A binder for this site on a PDZ domain-containing protein from Pseudomonadota has a mixed surface to cover. Nonpolar methionine, valine and proline side chains lie among exposed backbone groups and a charged arginine, so the problem is to bury the former without stranding the latter away from both water and a partner.

The target sequence is: MSGSGGGGGGGGGAADWDISCDTLVIETQLTSPNAAVIAGIQVNDVLPVESRQMNGMTVVVVVHNGQVAGGLAAPQLQRLRECMNAGTDYEAKVLSKSNGQVRVSVRPVSL

The starting design, a 91-residue minibinder, is: NYYFNEKLMEKLLKEFKKLMKSKFKDLEKGKEKAKEIIKFIKKNFDPDAAQIALLASVRLVSAFEKGEKDLEKIYEELREELKRYYEEKSQ

Predicted complex (target, then binder):
């Protein structure tokens, strides 16, 4: 029965939320990097992570100046999608840029 | 099953090569063919791998429109991205 699967009620304290999504960090390399967009990105830049609809699919991407720099594909991607759908915003800090490849650390936006 | 499938990759590459070689003078026919390729991706790949393939498709089309002659680098990067994804997902 699917009714018992969640276990966690809505209205959980902020601590439950913080531990679940506010501790999710993913280090990965961008997929399909866009060379023109990447050219304007520097190490230590902090870029927004967005969900976008493309051809009937929800894709999770890193954006610079409104343009897709590349996609996020890591074992934790489904969890990232769940946390984003639940309202946590994420950002990507550029760790390295070499040979047209960009490595990022994806982390919750801290305010 | 979430594993790297060489035969699916070869089919995908063949379809992209056909699209790029077709020299579509009619952009609408090119768009129709691209829709068929996207439908194949959505049907045959899990959602996360399909995202990788979709973004690579957009990258290939953009490079083709800009007159890039050697699209093989983009295909090889797609192949490596999918391999890495499945290797990480399996363990």
């Amino acid at each position: 029965m699917s009714g018992s699967g969640g276990g966690g009620g809505g209205g959980g304290g902020a601590a439950d939320w913080d531990i679940s999504c506010d501790t999710l960090v993913i280090e990965t390399q961008l997929t399909s990097p866009n060379a023109a967009v990447i050219a304007g990105i520097q190490v230590n830049d902090v870029l927004p992570v967005e969900s976008r609809q493309m051809n009937g699919m929800t894709v999770v991407v890193v954006v610079h100046n409104g343009q897709v720099a590349g996609g996020l594909a890591a074992p934790q991607l489904q969890r990232l999608r769940e946390c984003m759908n639940a309202g946590t915003d994420y950002e990507a800090k550029v760790l390295s840029k070499s040979n047209g490849q960009v490595r990022v650390s994806v982390r919750p936006v801290s305010l | 099953n979430y594993y790297f499938n060489e035969k699916l990759m070869e089919k995908l590459l063949k379809e992209f090569k056909k699209l790029m070689k077709s020299k579509f003078k009619d952009l609408e026919k090119g768009k129709e063919k691209a829709k068929e390729i996207i439908k194949f991706i959505k049907k045959n790949f899990d959602p996360d791998a399909a995202q990788i393939a979709l973004l690579a498709s957009v990258r290939l089309v953009s490079a083709f429109e800009k007159g890039e002659k050697d699209l093989e680098k983009i295909y090889e990067e797609l192949r490596e991205e999918l391999k890495r994804y499945y290797e990480e997902k399996s363990q």

All structures and binding effects here are computed, and only experiments could confirm them. Each round makes substitutions in the parent, the best design so far. At the outset, binder helix 3 makes most of the contacts, with helices 2 and 4 adding others.

## Round 1: D48Q

What happens when D48Q removes a negative charge from helix 3? Predicted affinity decreases sharply. Binder Asp48 forms a salt bridge with target Arg81 and rests against target Leu77, whereas the variant cannot be placed reliably. Glutamine can form hydrogen bonds but no ion pair, which may explain the loss.

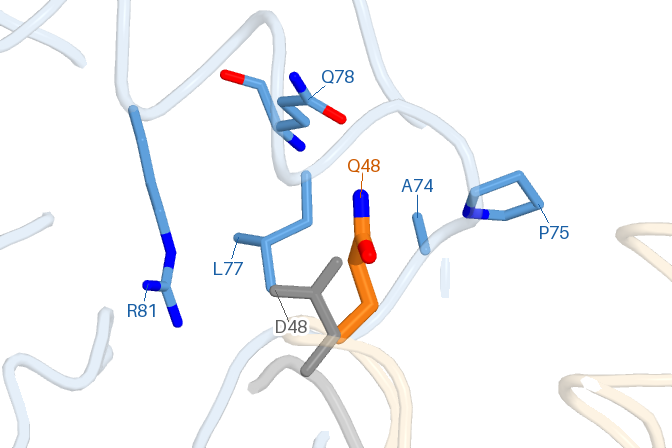
D48Q, with the old side chain in gray, the new one in orange and target residues, including Leu77 and Arg81, in blue. In every panel, a dashed line is a polar contact in that particular model; a bond that most other predictions lack is treated as absent in the text.

## Round 2: A50Y

How does A50Y, an aromatic substitution in helix 3, fare? Predicted binding is greatly reduced. The methyl group of binder Ala50 lies against target Met57, and with tyrosine no convincing complex emerges. The ring probably needs more room than this spot offers.

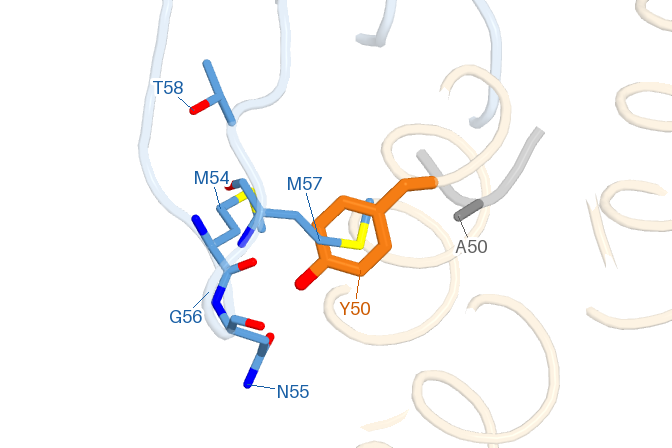
A50Y laid onto the parent's pose, near target Met54, Asn55 and Met57.

## Round 3: I38S+I52H+L55T

What does the added polarity of I38S+I52H+L55T do? It causes a large decrease in predicted affinity. Binder Ile38 in helix 2 touches target Asn55, while Ile52 and Leu55 in helix 3 cover target Ala73 and Met54, respectively. The variant's placement is uncertain. Lost hydrophobic packing is plausible, though no single substitution can be blamed.

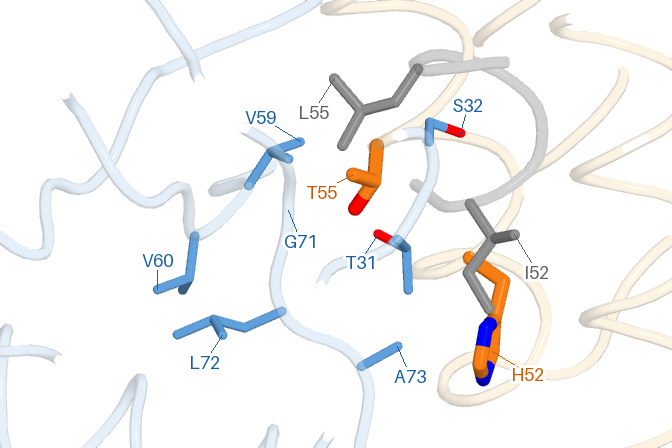
L55T and I52H, with target residues including Ser32, Val59 and Ala73.

## Round 4: A50T

Does A50T, a smaller step than tyrosine, behave any differently? No, predicted binding is again much reduced. The fit of binder Ala50 against target Met57 gives way to an unresolved arrangement. Threonine is polar, branches next to the backbone and suits helices less well than alanine, and any of these could matter.

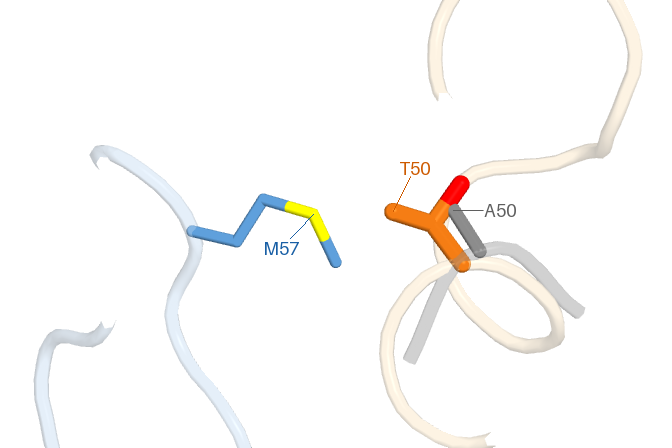
A50T overlaid on the parent's pose beside target Met57.

## Round 5: Q51Y

What follows when Q51Y exchanges an amide for a ring in helix 3? Predicted affinity falls steeply. Binder Gln51 leans on target Val59 and hydrogen-bonds to target Arg81 and the backbone of Val60 and Leu72. Its amide offers both donors and an acceptor, in a geometry that tyrosine is unlikely to reproduce. The variant has no dependable bound position.

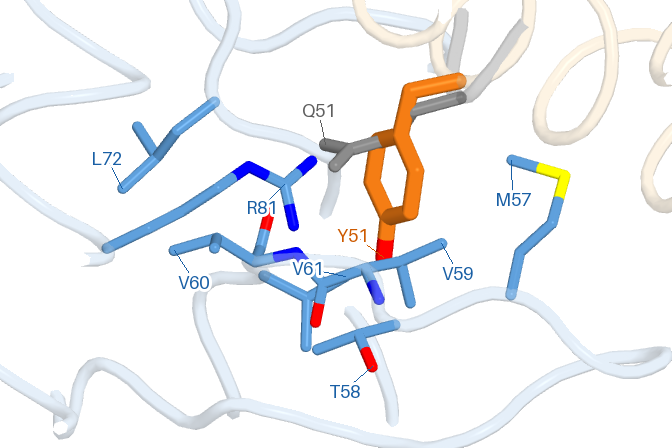
Q51Y laid onto the parent's pose, among target Val59, Val60, Leu72 and Arg81.

## Round 6: I38L+D48Y+L54A

How does the design respond to I38L+D48Y+L54A? Predicted binding is far weaker, and the docking is uncertain. Tyrosine cannot replace the salt bridge from binder Asp48 to target Arg81. Alanine lacks the reach of binder Leu54, which extends from helix 3 across target Met54, Asn55 and Met57, and I38L reshapes another side chain beside Asn55. Their effects cannot be separated.

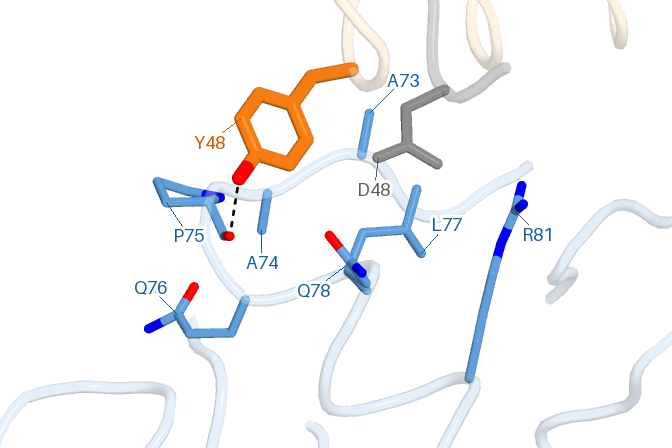
D48Y, with target residues including Leu77, Gln78 and Arg81.

## Round 7: K89L

What comes of K89L, near the end of helix 4? Predicted affinity increases. Binder Lys89 only grazes target Pro75, whereas Leu89 settles against it. Proline's ring presents a hydrocarbon surface, which probably suits leucine better than a flexible, charged lysine. K89L is carried forward in the new parent.

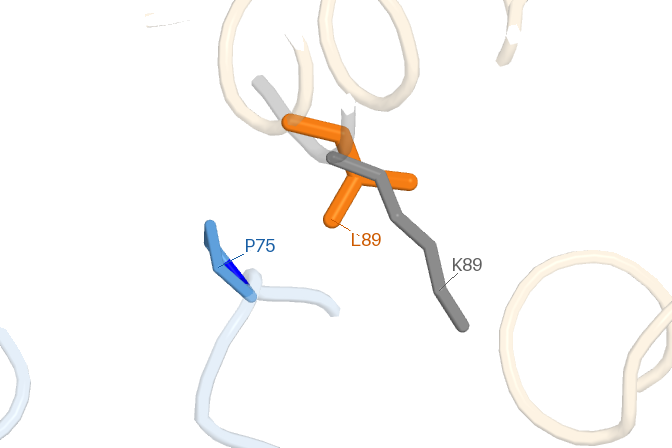
K89L beside target Pro75.

## Round 8: I52L+A56Y+E88F

What about I52L+A56Y+E88F, which adds rings to helices 3 and 4? Predicted binding is strongly reduced. In the parent, binder Ile52 meets target Ala73, the backbone of binder Ala56 hydrogen-bonds to target Ser32, and binder Glu88 touches target Pro75. The rings may crowd these close approaches, but the variant's structure is too uncertain to tell.

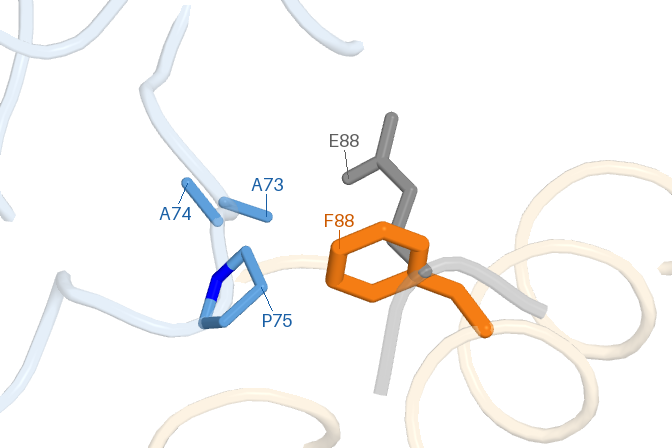
E88F near target Ala73, Ala74 and Pro75.

## Round 9: A50P

How does the compact proline of A50P compare with alanine? Predicted affinity drops far below the parent's. Whether it retains alanine's contact with target Met57 is unclear, since the complex is poorly defined. Proline lacks a backbone NH and restricts the chain, so it may distort this early turn of helix 3.

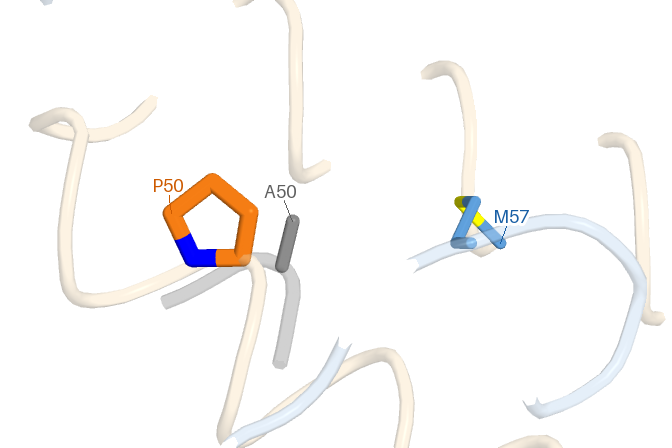
A50P next to target Met57.

## Round 10: D48E+Q51A+Y85F

Where does D48E+Q51A+Y85F leave the design? Its predicted binding is greatly reduced, with no trustworthy placement. D48E keeps the charge that pairs with target Arg81 but lengthens the side chain, and Y85F removes a hydroxyl from a helix 4 ring that touches target Ala74. Q51A deletes the hydrogen-bonding amide, making it a likely contributor, although it is not tested alone.

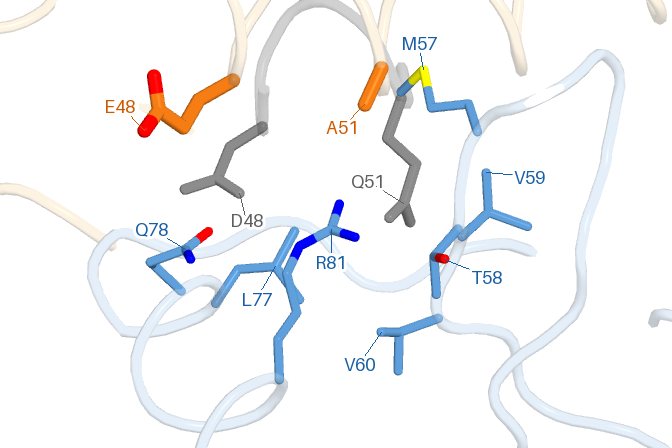
Q51A and D48E superimposed on the parent's pose, near target Val59, Val60 and Arg81.

## Round 11: A50F

What does A50F, a ring without tyrosine's hydroxyl, produce? The decrease in predicted affinity is large. Aromatic rings often pack well with methionine, yet no clear binding mode replaces the contact between binder Ala50 and target Met57. This suggests that the hydroxyl alone does not explain round 2.

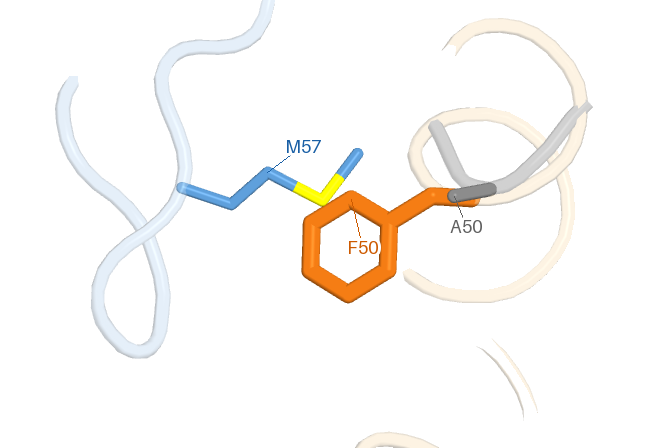
A50F laid onto the parent's pose at target Met57.

## Round 12: A50W

And how does the broader indole of A50W fare? Predicted binding is severely reduced, and the binder finds no settled position. Tyrosine, threonine, proline, phenylalanine and tryptophan all do much worse than alanine, consistent with a tight fit against target Met57.

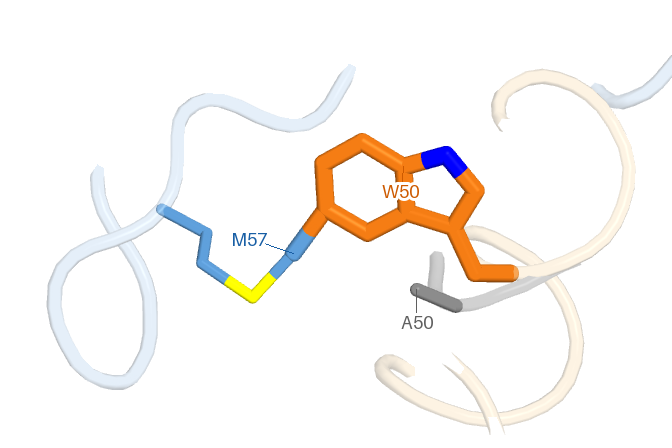
A50W alongside target Met57.

## Round 13: P47E+R59K+Y75M

What is the effect of P47E+R59K+Y75M, spread over helices 3 and 4? Predicted binding is improved. Binder Pro47 hardly reaches target Met57 and Arg81, but Glu47 lies against Arg81, forms a salt bridge with it and hydrogen-bonds to target Gln78. Neighbouring binder Asp48 also gains packing and a hydrogen bond with Gln78.

Binder Lys59 keeps arginine's contact with target Ser32 and restores a hydrogen bond to the backbone of target Pro33, present at the start but absent in the parent. Binder position 75 has no lasting target contact before or after. A further acid beside Arg81 is an appealing explanation, but its share is not isolated. All three substitutions join K89L in the parent.

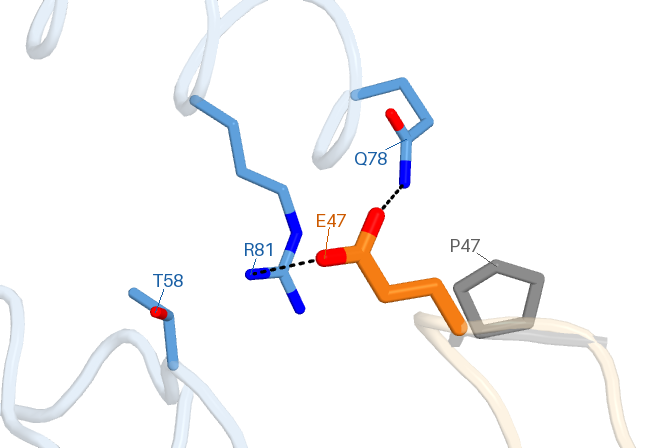
P47E with target Thr58, Gln78 and Arg81, the old binder laid onto the new pose.

## Round 14: K42G+A56D+E88V

How does this parent take K42G+A56D+E88V? Predicted affinity decreases substantially, leaving the bound geometry in doubt. Glycine removes the binder Lys42 side chain from target Met57 and may loosen helix 2. Aspartate puts a charge where the binder's backbone meets target Ser32, and valine is shorter than the glutamate lying against target Pro75. Any of these could contribute.

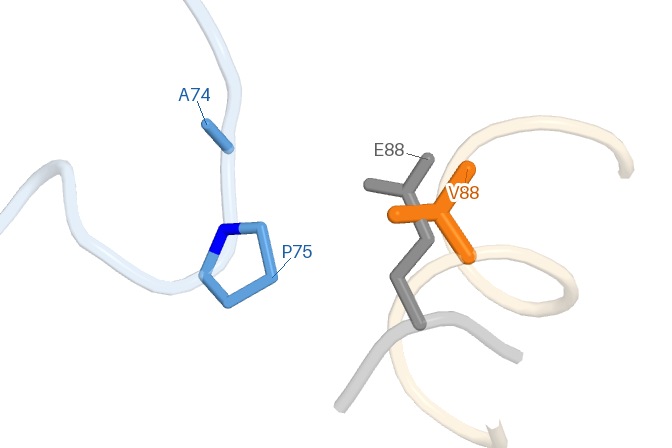
E88V near target Ala74 and Pro75.

## Round 15: E47R+Q51A+I52R

What happens when E47R+Q51A+I52R makes helix 3 more positive? Predicted binding is heavily reduced, and no reliable complex forms in the calculation. E47R reverses a charge paired with target Arg81, Q51A removes the amide that bonds to the target's backbone, and I52R puts a charge where isoleucine covers target Ala73. Repulsion, lost hydrogen bonds and poorer packing may all play a part.

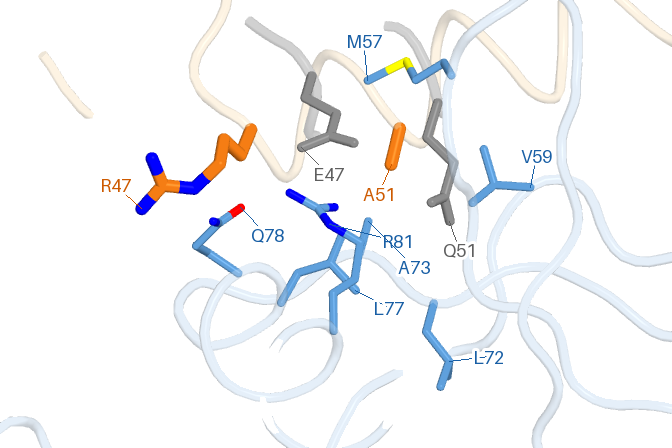
Q51A and E47R, with target residues including Val59, Leu72, Gln78 and Arg81.

## Round 16: K23L

Does K23L, in helix 1, make a difference? Yes, predicted affinity increases, and the substitution is kept. Neither lysine nor leucine here stays in contact with the target. Elsewhere, binder Tyr85 gains packing against target Pro75, while binder Glu47 and Asp48 lose their hydrogen bonds to target Gln78, and Asp48 its packing there. These shifts do not clearly explain the gain; an effect on the binder's own fold is possible.

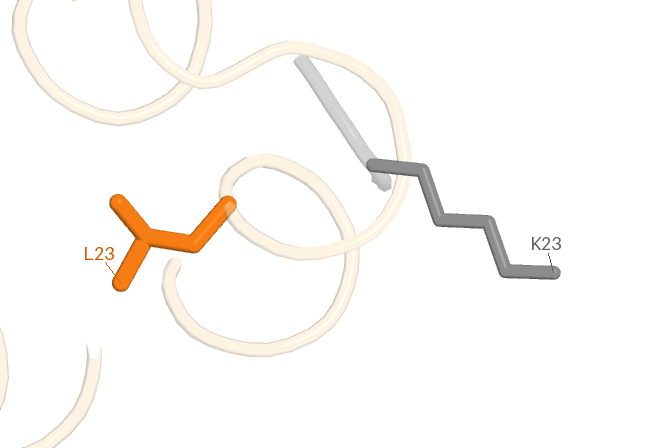
K23L, with the old binder laid onto the new pose and no target residue close enough to draw.

## The resulting design

The best design overall carries K23L+P47E+R59K+Y75M+K89L, and its predicted binding is greatly improved over the start, with a confidently modelled interface.

Its sequence is: NYYFNEKLMEKLLKEFKKLMKSLFKDLEKGKEKAKEIIKFIKKNFDEDAAQIALLASVKLVSAFEKGEKDLEKIMEELREELKRYYEELSQ

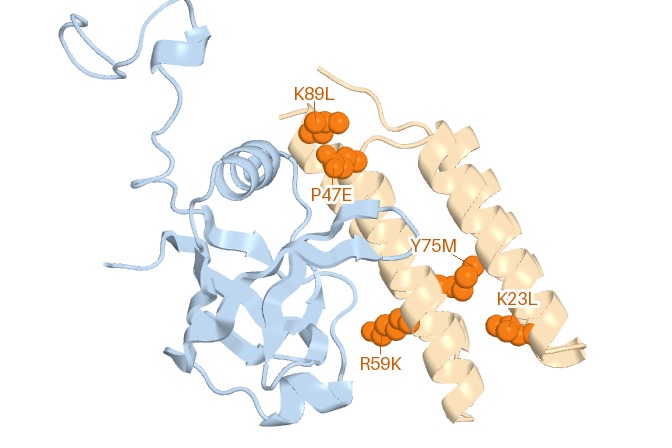
The whole final complex, with the target in pale blue, the binder in pale orange and side chains that differ from the start as orange spheres.

## What this target wants

The predictions favor a polar cluster early in binder helix 3: the acids Glu47 and Asp48 facing target Arg81, and the Gln51 amide bonding to that arginine and the backbone of target Val60 and Leu72. Single substitutions support Asp48 and Gln51, whereas Glu47 is tested only in company. Hydrogen bonds to target Gln78 appear dispensable.

Around this cluster, they favor close nonpolar packing. Binder position 50 does best as alanine against target Met57, which binder Lys42 also touches. Binder Leu54, Leu55 and Val58 cover target Met54, binder Ile38 meets target Asn55, and binder Ile52 meets target Ala73. On helix 4, Tyr85, Glu88 and Leu89 gather at target Pro75, with leucine preferred to lysine at 89. The target loop holding Ser32 and Pro33 makes hydrogen bonds with binder Lys59, Glu81 and the Ala56 backbone. Away from the interface, leucine is favored over lysine at binder position 23.

The predictions argue against bulky, branched or proline residues at binder position 50, losing the charge at 48 and replacing the amide at 51. With less certainty, since the evidence comes from combined substitutions, they also discourage positive charge near target Arg81, larger residues at 56, and shrinking the aliphatic side chains of helix 3 or making them polar.